Interviewer: Which surface of the target does this nanobody cover?

Designer: A mostly helical face of a DUF3562 domain-containing protein from Rhizobiaceae, where hydrophobic side chains lie among charged ones. All structures and outcomes here come from computer prediction, with nothing measured in an assay.

Interviewer: Here are the sequences, numbered sequentially rather than by an antibody scheme.

Target: MPLEIDMTSDSFDKMVRFLVDDQAVSNDDIRAAIDELDEDLLTARYRSAPVPFERFRLRKVLRAVALERGVGCQSSNSG

Starting nanobody: QVQLVESGGGLVRTGGSLRLSCAASGSSSDLYIMKWYRQAPGLQREWIATILPGNDVIYASSVEGRFTGSRENEETVYLYLNNLEPEDTAVYYCEVKSFSTGESYWGQGTQVTVSS

Computed backbone of the complex, before any changes:
Amino acid sequence: MPLEIDMTSDSFDKMVRFLVDDQAVSNDDIRAAIDELDEDLLTARYRSAPVPFERFRLRKVLRAVALERGVGCQSSNSG
Amino acid sequence: QVQLVESGGGLVRTGGSLRLSCAASGSSSDLYIMKWYRQAPGLQREWIATILPGNDVIYASSVEGRFTGSRENEETVYLYLNNLEPEDTAVYYCEVKSFSTGESYWGQGTQVTVSS
Repeated sequence: MPLEIDMTSDSFDKMVRFLVDDQAVSNDDIRAAIDELDEDLLTARYRSAPVPFERFRLRKVLRAVALERGVGCQSSNSG
Repeated sequence: QVQLVESGGGLVRTGGSLRLSCAASGSSSDLYIMKWYRQAPGLQREWIATILPGNDVIYASSVEGRFTGSRENEETVYLYLNNLEPEDTAVYYCEVKSFSTGESYWGQGTQVTVSS
């Protein structure tokens, strides 16, 4: 059973750097991706469904990207 | 050294669909970030989607909901183009970035033409 699910701090930092420096990906694109992941995670919690570890990891990466770019991350909880 | 071949382009009418593919060959021990771009004549190259090593995809706002990226395996990704419009006419390019080194490789592109 591979343990590739665990990202090293070096790999995490590289992914964050790639996305922060990628001028083709706009701040709005980053926000939209985070919002979609937040909605997926909330839906899975409501249904007690498992979520692949990679989705949690991607969310952490994108939130770090947003923080470094100075992008406000709006909670999808509106109610 | 990585070689890339895009394919699947063609002529399609408005509202039609196409599947583009990008096949990379070279060292298979690396993890790749694979990105799709397009360029219409006389315009700047436009980013469309980024397919991350974990098969998650980030889309440009202009194509979200109409285009779907996916990874078949370590060497091959797809871009499904749905509800095509004449403004989607362009040469579509794949870029592969080595996750370990950050080096980028580009294919020669595949033409998509959407008629009204």

How do they meet?

Designer: The binder's I33, L52, P53, I58 and F99 cover the target's M15, F18 and L19. Binder K35 and D56 form salt bridges with target D22 and R55, while framework residues Y37 and W47 rest against target A24.

Interviewer: What do L52A and D56G do in CDR2?

Designer: Predicted affinity decreases. Originally, L52 touches the target's M15, and D56 meets its R55 and L58. No reliable pose emerges with the smaller residues, perhaps because both packing and a salt bridge are removed.

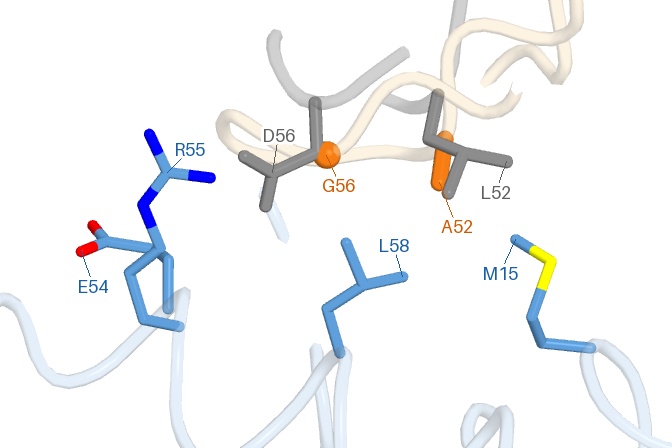
L52A and D56G near target M15, R55 and L58, with old side chains gray, new ones orange and target residues blue. The close-ups each come from a single predicted structure, whose polar contacts are dashed; some don't hold up in repeat predictions, and the text doesn't count them.

Interviewer: And I58F, also in CDR2?

Designer: Computed binding goes down sharply. I58 lies against the target's L19, and a bulkier ring may not fit in this arrangement, though the variant's placement is too uncertain to tell.

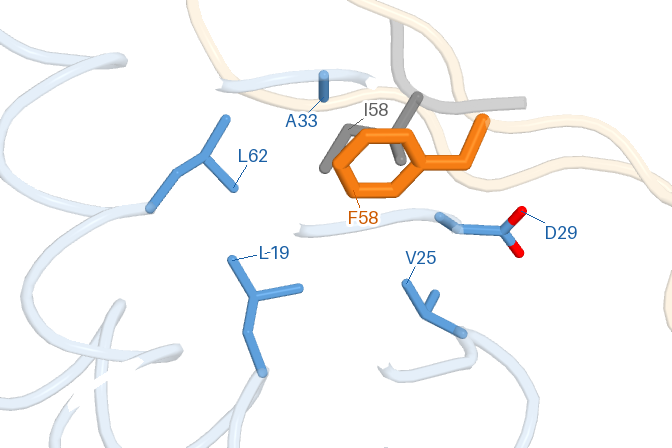
I58F near target L19, V25 and D29.

Interviewer: What about S98D with F99L in CDR3?

Designer: The pair is predicted to diminish binding. S98 only grazes target F18, whereas F99 covers K14, M15 and F18. Without a dependable pose, I cannot separate the added charge from the lost ring.

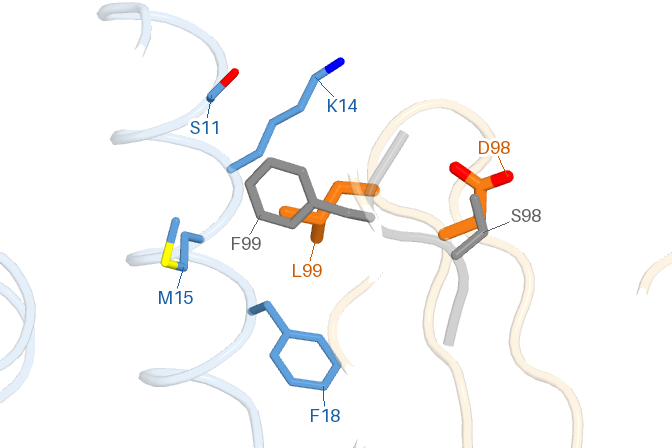
S98D and F99L near target K14, M15 and F18.

Interviewer: How do D56A and S100R fare?

Designer: Predicted affinity decreases, and the complex becomes uncertain. Alanine cannot keep the salt bridge to target R55, and arginine puts a positive charge in CDR3 near target K14. Either could contribute.

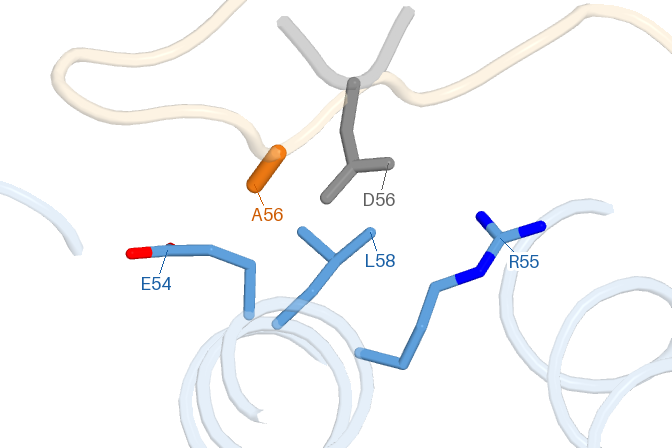
D56A near target E54, R55 and L58.

Interviewer: Suppose P53A accompanies F99L?

Designer: Computed binding goes down. The binder's P53 and F99 both touch target M15, so that packing may suffer from both sides, but there is no trustworthy pose to check.

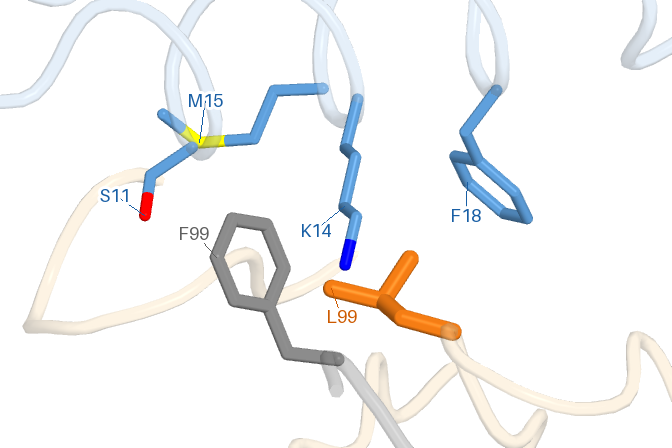
F99L near target K14, M15 and F18.

Interviewer: What happens with L52Y and G102V?

Designer: They are predicted to diminish binding. L52 contacts target M15, and G102 in CDR3 brushes F18. Both replacements add bulk, so crowding is plausible, although the binder has no clear placement.

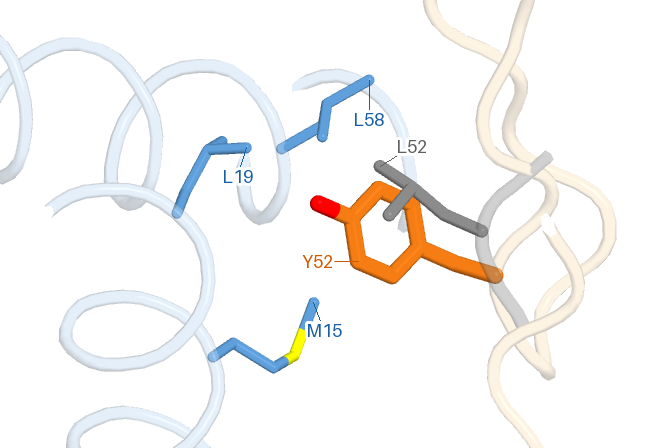
L52Y near target M15, L19 and L58.

Interviewer: And F99A alone?

Designer: Predicted affinity decreases, with no convincing pose. A methyl group presumably cannot replace the ring's coverage of target K14, M15 and F18.

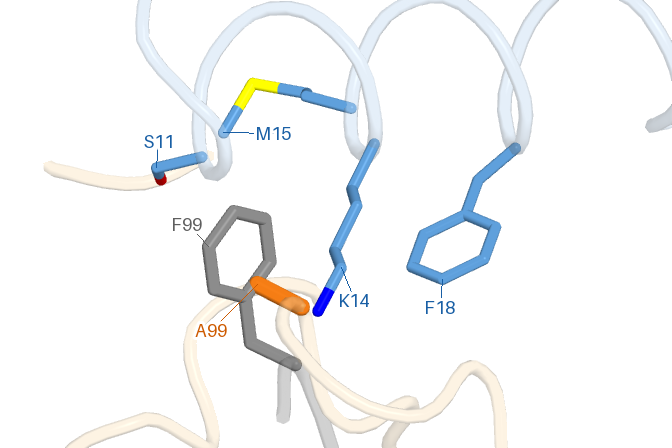
F99A near target K14, M15 and F18.

Interviewer: How about K35R in CDR1 with L52I?

Designer: Computed binding goes down steeply, leaving the pose unresolved. Arginine keeps the charge that pairs with target D22, and isoleucine stays hydrophobic where leucine meets M15. Shape may therefore matter at one or both positions.

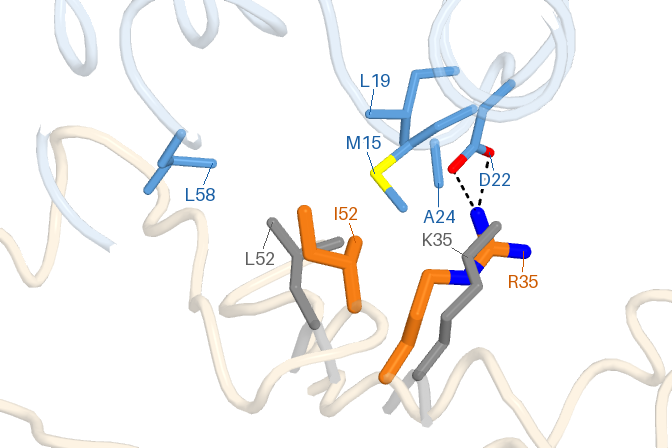
K35R and L52I near target M15, L19 and D22.

Interviewer: What about K97F with F99A, both in CDR3?

Designer: Predicted affinity increases, making this the current lead. K97 has no stable target contact, but F97 lies against K14 and F18, while A99 meets S11. Since F99A alone fares worse, K97F makes the difference, probably by supplying a ring for F18 from another position.

The binder also shifts. Its L31 reaches target M7 and R57, and I33 reaches L19. Meanwhile, W47 leaves target D29, L52 leaves M15, and I58 leaves L19.

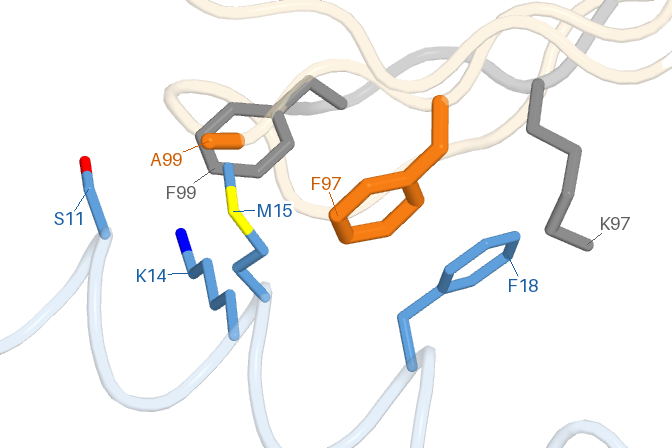
K97F and F99A near target S11, K14, M15 and F18.

Interviewer: From that lead, what do F97R and G102S do?

Designer: They are predicted to diminish binding greatly, and no credible pose remains. G102 only skims target K14, so the likelier cause is trading the ring on K14 and F18 for a charge that could repel K14.

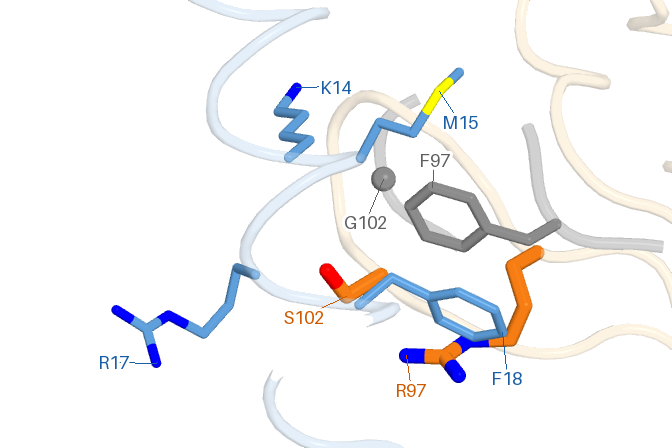
F97R and G102S near target K14 and F18, with the variant laid onto the earlier design's pose.

Interviewer: And S100A with G102F?

Designer: Computed binding goes down a long way. S100 hydrogen-bonds to target K14 through a backbone contact, which alanine need not abolish. A ring replacing G102 might crowd K14 or distort CDR3, but the uncertain pose leaves this unexplained.

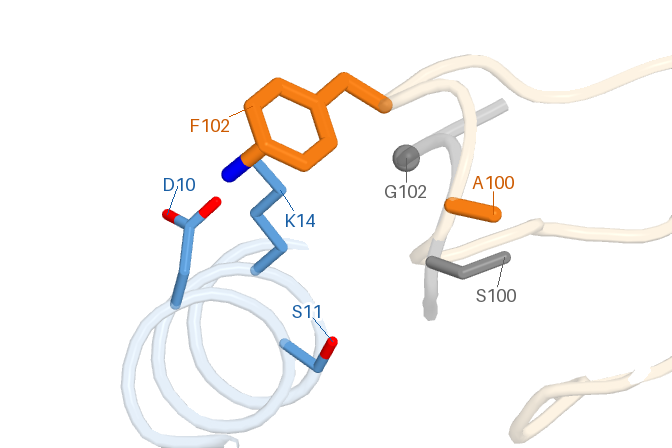
S100A and G102F near target D10, S11 and K14.

Interviewer: What comes of L31N in CDR1 with A99F?

Designer: Predicted affinity decreases. L31 nestles against target M7, M15 and R57, whereas polar N31 holds no lasting contact. F99 packs against K14 and M15 and makes a backbone hydrogen bond to K14, but binder F97 loses K14, I33 loses M15, and L52 loses L62. The restored ring apparently cannot offset these losses, and may cause some.

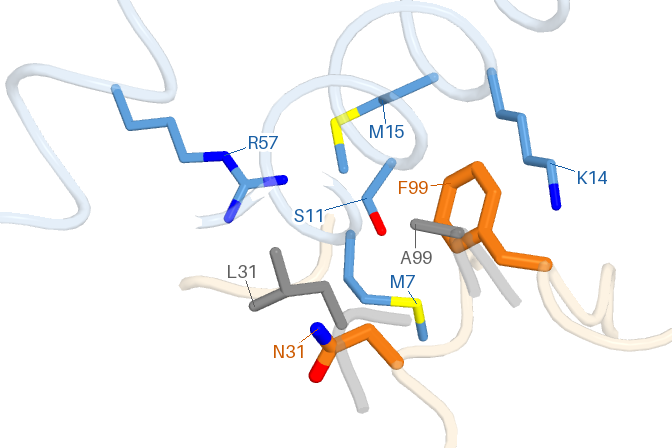
L31N and A99F near target M7, K14, M15 and R57.

Interviewer: How do F97V and A99L compare with the current lead?

Designer: Computed binding goes down. V97 keeps target F18 but loses K14, and L99 meets K14 and M15 instead of S11. The pose shifts, restoring several starting contacts while pulling binder L31 off M7 and R57. This suggests the lead's pose depends on a large residue at 97, a small one at 99, or both.

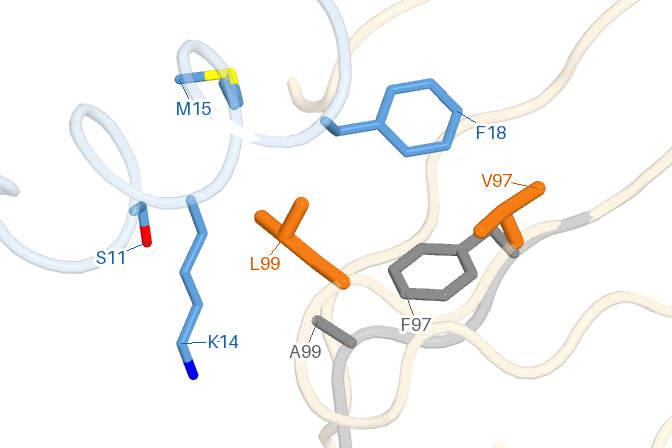
F97V and A99L near target S11, K14, M15 and F18, with the old binder laid onto the new pose.

Interviewer: What about F97K with S100D?

Designer: Predicted affinity decreases markedly, with no reliable pose. Lysine removes the ring from target K14 and F18, and aspartate adds charge where S100 hydrogen-bonds to K14. The result echoes the F97R design, though neither isolates position 97.

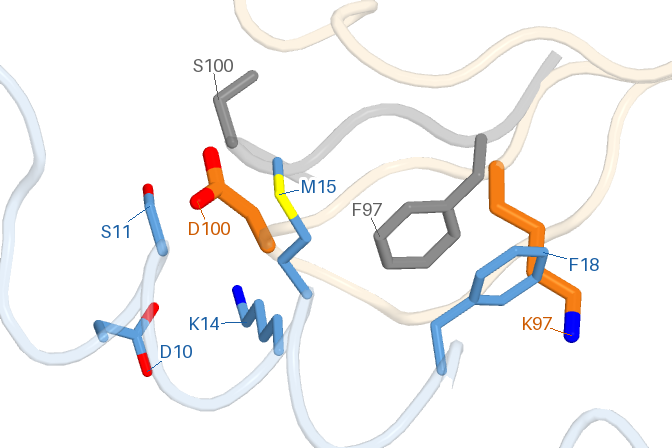
F97K and S100D near target D10, K14 and F18, with the variant laid onto the earlier design's pose.

Interviewer: And L31I with I58F?

Designer: Together they are predicted to boost binding, and this becomes the current lead. I31 keeps target M7, M15 and R57 and adds I5. F58 keeps V25, D29 and A33 and adds I30. Neither mutation earns sole credit, but I58F is costly in the starting design, so the shift away from L19 may give its ring room. Binder D56 now sits near the like-charged target E36.

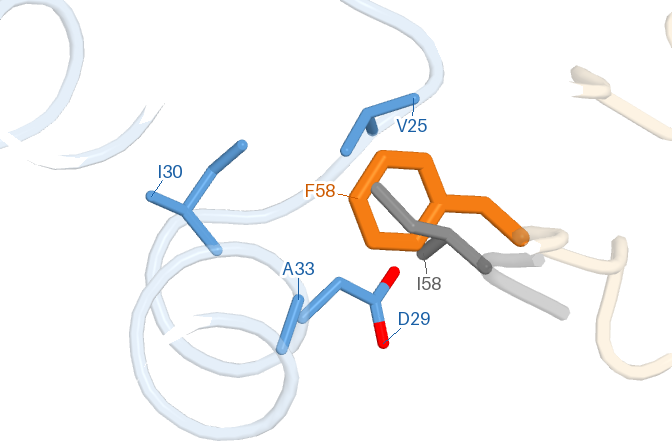
I58F near target V25, D29, I30 and A33.

Interviewer: What does D56Y do in CDR2?

Designer: Computed binding goes up, so this design takes the lead. D56 gives up its salt bridge to target R55 and its contact with L58, while Y56 lies against A33 and E36. Binder G54 gains a backbone hydrogen bond to R55, though F58 loses I30. Tyrosine probably relieves repulsion from E36 while adding packing that glycine and alanine, in the earlier designs, could not offer.

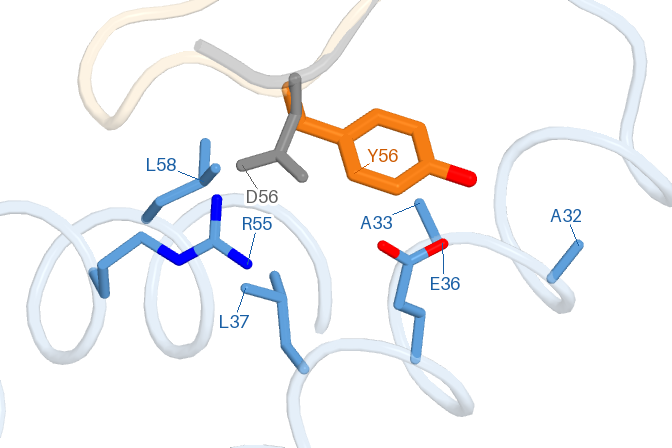
D56Y near target A33, E36, R55 and L58.

Interviewer: Which design is best overall?

Designer: This one, carrying L31I, D56Y, I58F, K97F and F99A. Its modelled interface is confident, and its predicted affinity is far above the starting design's.

Final nanobody: QVQLVESGGGLVRTGGSLRLSCAASGSSSDIYIMKWYRQAPGLQREWIATILPGNYVFYASSVEGRFTGSRENEETVYLYLNNLEPEDTAVYYCEVFSASTGESYWGQGTQVTVSS

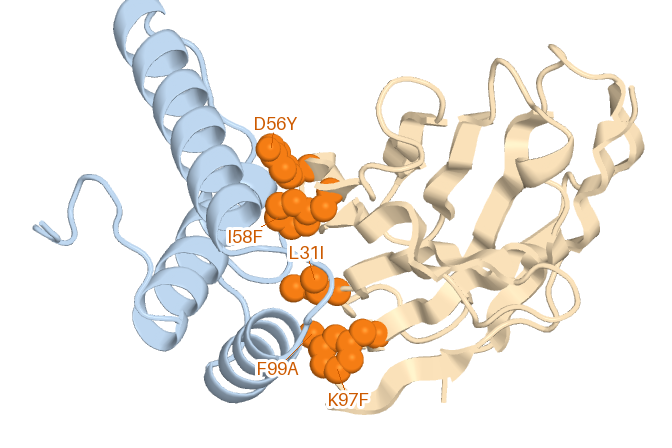
The whole final complex, with the target pale blue, the binder pale orange and side chains that differ from the start as orange spheres.

Interviewer: What does this target want from a binder?

Designer: The predictions favor hydrophobic coverage of its M15, F18 and L19 by binder I33, L52 and P53, with aromatic F97 on K14 and F18 and small A99 beside S11. They favor an aliphatic residue at binder position 31 against M7, M15 and R57. In this pose, rings at binder positions 56 and 58 suit the stretch from V25 to E36.

The favored design also keeps binder K35 paired with target D22, and backbone hydrogen bonds from G54 to R55 and S100 to K14. The predictions argue against an acid beside target E36 and against leaving F18 without a ring. More tentatively, since the evidence comes from paired mutations, they disfavor charge at binder position 97, polarity at 31, bulk at 102 and replacing L52.